# A helical minibinder against a bacterial PIN domain-containing protein

The target is a bacterial PIN domain-containing protein, or possibly one domain of it: MSAQKKEIFLLDANIIIHAHDLYYHMDRVPEFWRWLEFHADNGSIRMPKETHSEIKGGVKAQHVQWAKHKDVRKSLILAEDFEIALLNRVISEGYASDLNEIETEKIAMDPFLVAYALKDPQNRIVVSNEVSKPSKKRANRKVPDVCDALGVRCCNVFTLLRELDFRTDWQKVI

The starting design is a minibinder of 65 residues: NRFRRKLRRFLRRLRRFFRKNFKEMFRIFSKKEKGKATKKELSELRMFFKIFEFIFEEFLDDLEQ

Predicted complex (target, then binder):
Amino acid sequence: MSAQKKEIFLLDANIIIHAHDLYYHMDRVPEFWRWLEFHADNGSIRMPKETHSEIKGGVKAQHVQWAKHKDVRKSLILAEDFEIALLNRVISEGYASDLNEIETEKIAMDPFLVAYALKDPQNRIVVSNEVSKPSKKRANRKVPDVCDALGVRCCNVFTLLRELDFRTDWQKVI
Amino acid sequence: NRFRRKLRRFLRRLRRFFRKNFKEMFRIFSKKEKGKATKKELSELRMFFKIFEFIFEEFLDDLEQ
Repeated sequence: MSAQKKEIFLLDANIIIHAHDLYYHMDRVPEFWRWLEFHADNGSIRMPKETHSEIKGGVKAQHVQWAKHKDVRKSLILAEDFEIALLNRVISEGYASDLNEIETEKIAMDPFLVAYALKDPQNRIVVSNEVSKPSKKRANRKVPDVCDALGVRCCNVFTLLRELDFRTDWQKVI
Repeated sequence: NRFRRKLRRFLRRLRRFFRKNFKEMFRIFSKKEKGKATKKELSELRMFFKIFEFIFEEFLDDLEQ
């Protein structure tokens, strides 16, 4: 009987952006950001470097400064390179095999996120706040629908919170 | 010497990327120059350039540290 590998949640950039802008502003719920750091430190949460590069903003964007911090980058960024064969599979099977230049820009770094999960789909879960829209085609496909086409598990931030048991008093009960 | 260390890391990253991908990039580029590349091959070539741009941007960000 082989040992069970630890599951890793791979975060889309919108998890960080939406957390700060909509749900868990850093001045209001700092516990969420310490919780992210804790699970990045223990290996439950990672973000591919291509995905991380989409978190952009000025010096007043607290979540951007958080994401750029040396200690956060060290623990959060998935220390791997993508595999071009898997990336091409994600594009051709999840989006389209003949994307043009505009379409290639539109998908941004989304195919990298799915490709990293595809390296070990039994143990890697994509986390994205995008909402499934199965009727969308080509570059307009949403991350959950791309994941489904590739056999990659995908969940939203609320499932992540439940799976890793986020509570505002989490530091007191661990 | 921090610059030299960062430059060596960048060059290793580029060398690794090209070692893995140069034959396919060259094959498609050659077909493109002859007007024979398929739309799929052109799409793959665009992704190669996107990856190269990302590696270069990563180096520039590293220099700002």

The site combines a hydrophobic patch (target Phe82, Ile84, Leu87, Ile91, Met109 and Phe112) with a largely polar loop (target Ser97 to Asn100) and a charged edge (target Lys49, Glu50 and Asp81). The binder's second helix makes most of the contacts, while its first approaches the charged edge. All structures and binding outcomes here are computed predictions, and none has been measured.

## The second helix and the hydrophobic patch

The first mutant, E44P, replaces a binder glutamate that rests against target Asn88. Predicted affinity is far lower than for the starting design, and the binder cannot be placed reliably. Proline lacks a backbone amide hydrogen and probably disrupts the helix.

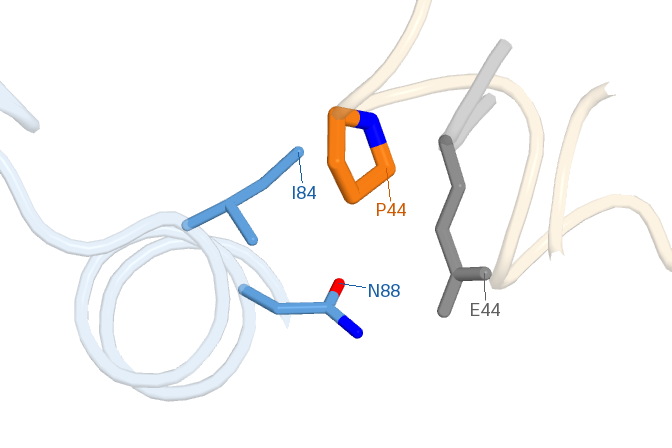
E44P near target Ile84 and Asn88, with the old side chain gray, the new one orange and target residues blue. These views use one predicted model apiece and draw its polar contacts as dashes; only those that persist from model to model count as bonds in the text.

K40R+E44R+I51L changes binder Lys40, which touches target Ser97, Glu44, beside target Asn88, and Ile51, which meets target Phe82 and Phe112. The mutant is predicted to bind much more weakly. No dependable complex emerges. Leucine may fit the aromatic rings poorly, but the three effects cannot be separated.

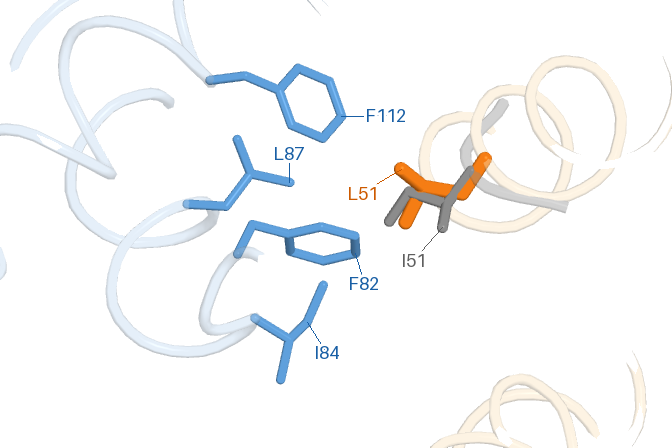
I51L among target Phe82, Ile84, Leu87 and Phe112.

K40I puts a branched hydrocarbon in place of the binder lysine next to target Ser97. Predicted binding is reduced. Isoleucine still touches that serine, so the contacts do not explain the loss, although lysine may better suit such polar surroundings.

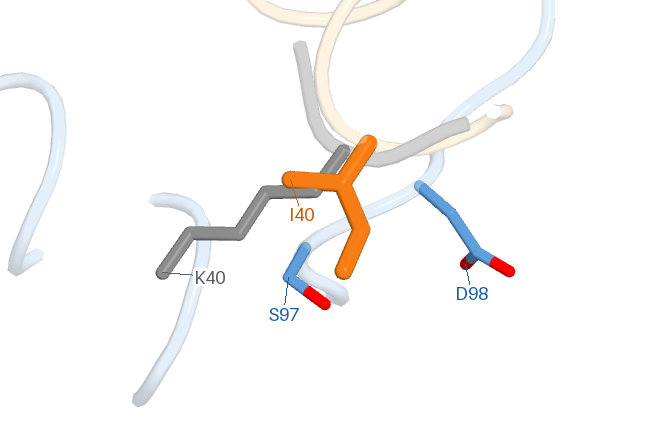
K40I beside target Ser97 and Asp98.

K50N shortens a binder lysine that hydrogen-bonds to the backbone of target Thr104 and Ala108 and lies against Ala108 and Met109. The result is a large predicted loss, with no trustworthy binding geometry. Asparagine can donate hydrogen bonds, but it is uncharged and probably too short to reach these partners.

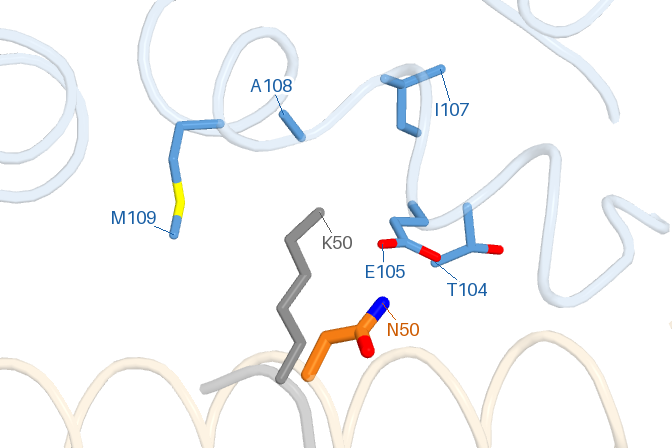
K50N with target Thr104, Ala108 and Met109.

F54Y adds a hydroxyl to the binder ring that sits among target Lys49, Glu50, Ser53 and Met109. Predicted affinity is lower, and the binder's placement becomes uncertain. The hydroxyl may crowd the site or lose water without finding a partner.

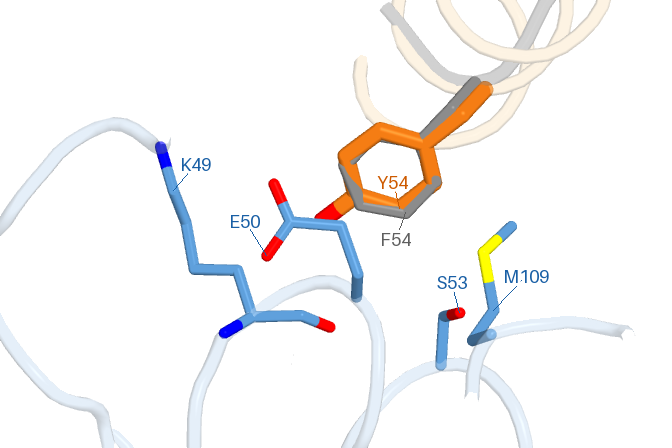
F54Y among target Lys49, Glu50, Ser53 and Met109.

I51N swaps the binder isoleucine against target Phe82 and Phe112 for an amide of similar size. Predicted binding is greatly reduced, and no convincing complex forms. A polar group is likely costly to bury against these rings. The starting design remains the running best.

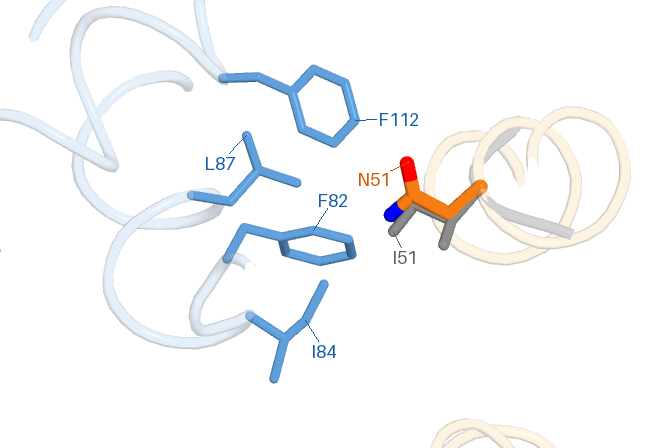
I51N, laid onto the earlier design's pose, near target Phe82 and Phe112.

## The first helix at the charged edge

R13W replaces a binder arginine that lies close to the like charge of target Lys49. The mutant is predicted to bind more weakly, even though tryptophan donates a hydrogen bond to target Asp81. The contacts leave this unexplained, but they suggest that removing an apparent repulsion is not sufficient.

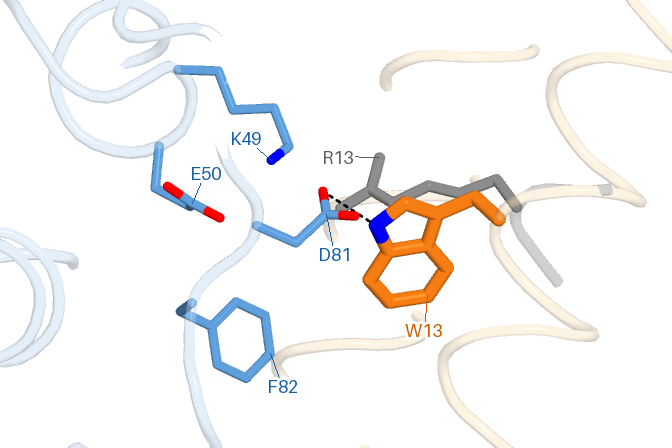
R13W near target Lys49, Glu50, Asp81 and Phe82.

## The middle of the second helix

M47I alters the binder methionine that contacts target Leu87, Ile91 and Phe112. Predicted affinity is higher, and this mutant becomes the running best. Isoleucine keeps target Leu87 and Ile91, while target Phe112 now meets binder Lys50 instead, and binder Lys40 leaves target Ser97. A compact, less flexible side chain may cost less to immobilize and leave room for its neighbour.

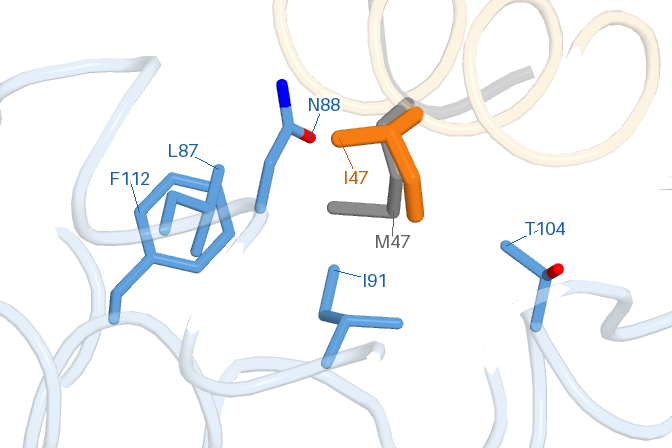
M47I among target Leu87, Ile91 and Phe112.

On this background comes R46E+K50I+F54D. Binder Arg46 hydrogen-bonds to the backbone of target Leu99 and touches target Asn100 and Glu101. Binder Lys50 bonds to the backbone of target Thr104 and Ala108, and binder Phe54 covers target Lys49, Glu50, Ser53 and Met109. A large predicted loss follows, without a reliable bound structure. Lost hydrogen-bond donors, a missing ring and new acids near target glutamates could all contribute.

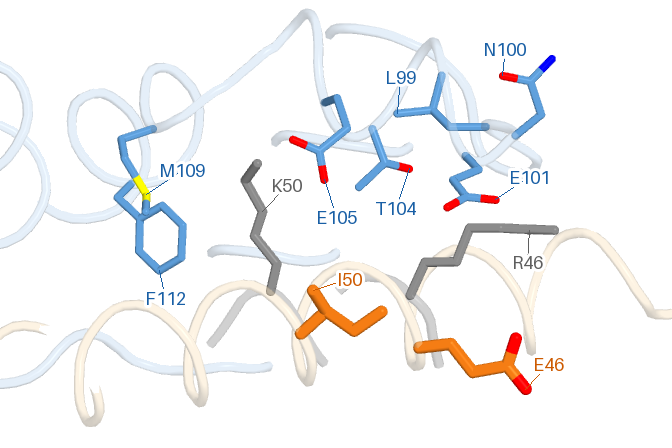
K50I and R46E, laid onto the earlier design's pose, near target Leu99, Glu101, Thr104 and Phe112.

E44R, now tried singly, reverses the charge of a binder residue that only grazes target Asn88. Predicted binding is improved, so the running best now carries E44R+M47I. Arginine makes equally little contact with that asparagine, although binder Lys40 returns to target Ser97. Arginine's strong preference for helices, or longer-range electrostatics, may be responsible. A substitution from an unsuccessful combination can thus help in another setting.

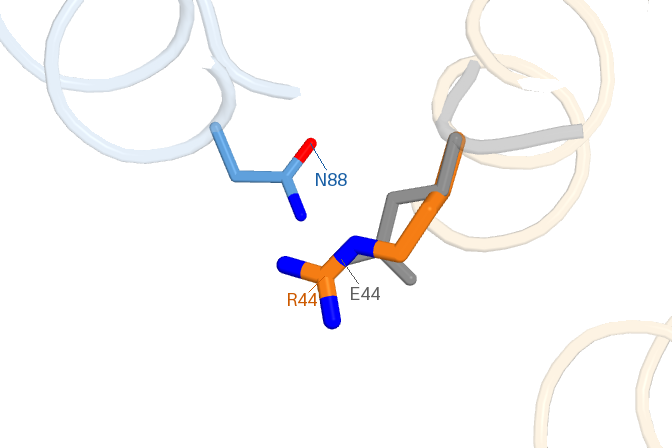
E44R beside target Asn88.

## Along the target's polar loop

K40P+R46N+F54Q replaces binder Lys40 at target Ser97, binder Arg46 along target Leu99 to Glu101, and binder Phe54 against target Lys49, Glu50 and Met109. Predicted affinity is much lower, and the docking is uncertain. Proline may disturb the helix, asparagine may fall short of the loop, and glutamine offers no aromatic face, but none can be blamed individually.

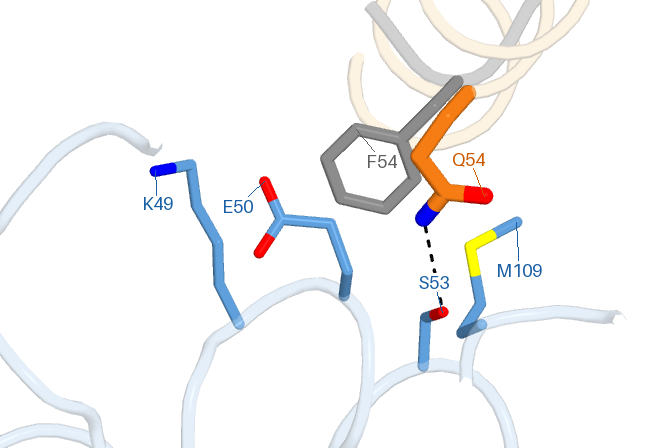
F54Q among target Lys49, Glu50, Ser53 and Met109.

S43E enlarges a binder serine that nestles against target Asp98 and Leu99 and hydrogen-bonds to the latter's backbone. This mutant is predicted to bind far more weakly, with no well-defined position on the target. Glutamate probably crowds the loop, lacks serine's hydroxyl donor and brings negative charge close to the aspartate.

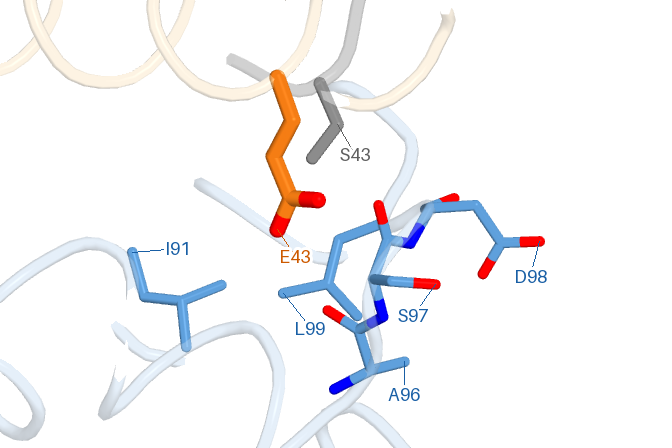
S43E beside target Ser97, Asp98 and Leu99.

## The first helix near target Asp81 and Ile84

N21F introduces a ring where binder Asn21 only brushes target Ile84. Predicted binding is essentially unchanged, and the substitution is not kept. The ring does settle against Ile84, binder Phe17 reaches target Asp81 and Phe82, and binder Arg44 closes on target Asn88. Additional contact evidently need not raise predicted affinity.

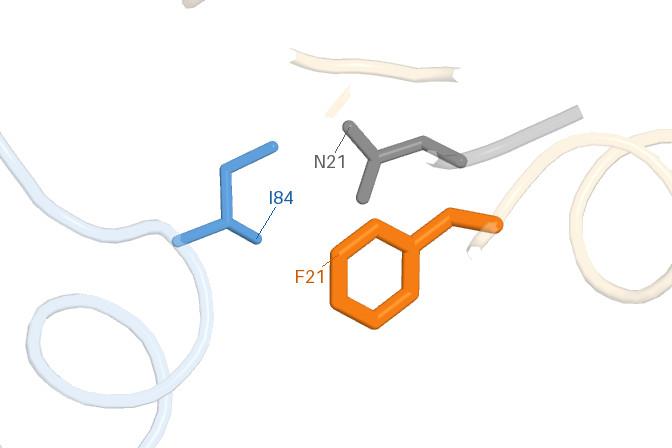
N21F beside target Ile84.

In R13D+R16K+F22G, both of the binder arginines being replaced form salt bridges with target Asp81, and Arg13 also lies near target Lys49. Binder Phe22 has no lasting contact with the target. The combination brings a predicted gain, and all three substitutions enter the running best. Binder Lys16 retains the salt bridge, Asp13 and Gly22 have no persistent target partner, and binder Arg46 now touches target Thr104. Replacing a positive charge near target Lys49 with a negative one may help, but no mutant isolates that effect.

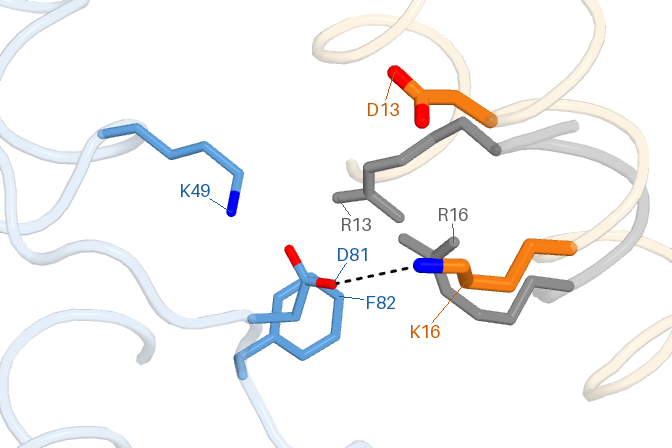
R13D and R16K near target Lys49, Asp81 and Phe82.

## The rim at target Asn88 and Arg73

R44N puts a short, neutral amide in place of the binder arginine that skims target Asn88. Predicted binding is sharply reduced. Asparagine makes the same marginal contact, so direct packing offers no explanation. Helix stability is a plausible one that fits every residue tried here: arginine favors helices somewhat more than glutamate does, whereas asparagine and proline are poor helix formers.

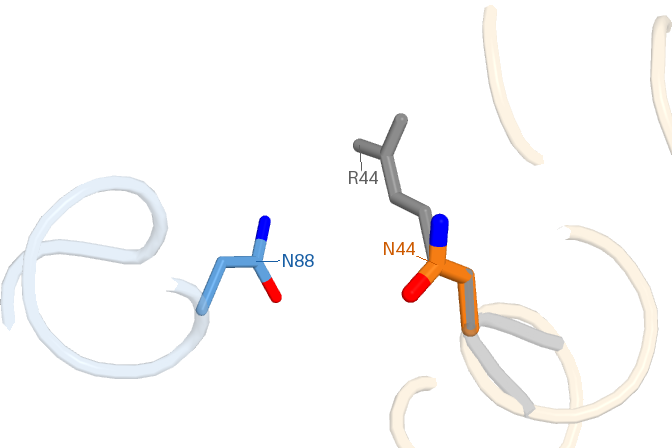
R44N beside target Asn88.

Q65N removes a methylene from the binder's C-terminal glutamine, which hydrogen-bonds to target Arg73. Predicted affinity is about the same, and the running best keeps glutamine. Asparagine holds no stable contact, suggesting that this bond from a probably mobile chain end contributes little.

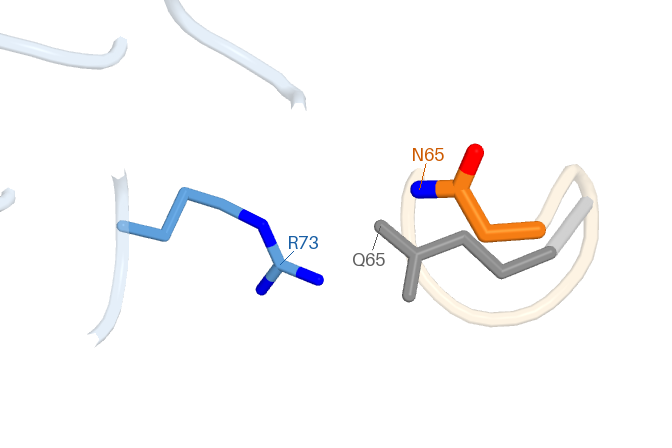
Q65N near target Arg73.

## The whole interface

The best design overall carries R13D+R16K+F22G+E44R+M47I: NRFRRKLRRFLRDLRKFFRKNGKEMFRIFSKKEKGKATKKELSRLRIFFKIFEFIFEEFLDDLEQ

It is predicted to bind much more tightly than the starting design, and its interface is modelled with confidence.

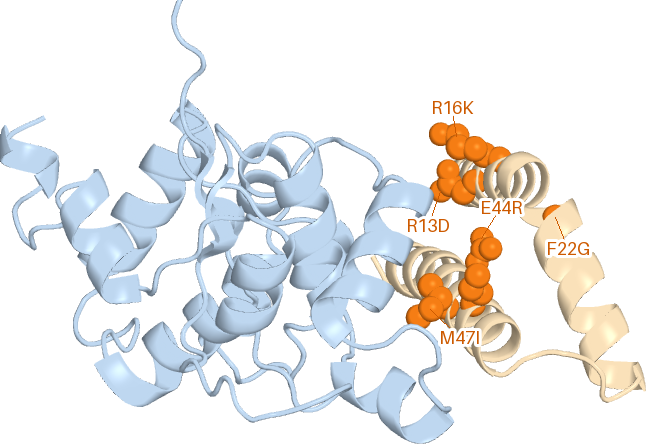
The final complex, with the target pale blue, the binder pale orange and side chains that differ from the start as orange spheres.

The predictions favor a binder whose second helix presents a nonpolar stripe: Ile47 against target Ile91, Phe48 against target Ile84, Ile51 against target Phe82 and Phe112, and Phe54 between target Met109 and the helix bearing Lys49. Fine differences matter, since isoleucine is preferred to methionine at position 47 and phenylalanine to tyrosine at 54. Binder Phe48 is never varied, so its role rests on the modelled structure alone.

Beside this stripe, they favor hydrogen-bond donors sized to reach the target's backbone: a small serine at binder position 43, a long lysine at 50 and probably arginine at 46, which changes only in combinations. At the binder's edges, lysine is preferred at 40 and arginine at 44. A positive residue at 16 pairs with target Asp81, while Asp13, Lys16 and Gly22 in the binder are supported only as a set.

The predictions argue against poor helix formers at binder position 44, polar groups at 51 and 54, a bulky acid at 43 and a short side chain at 50. Extra packing at position 21 and the terminal hydrogen bond at 65 make little predicted difference.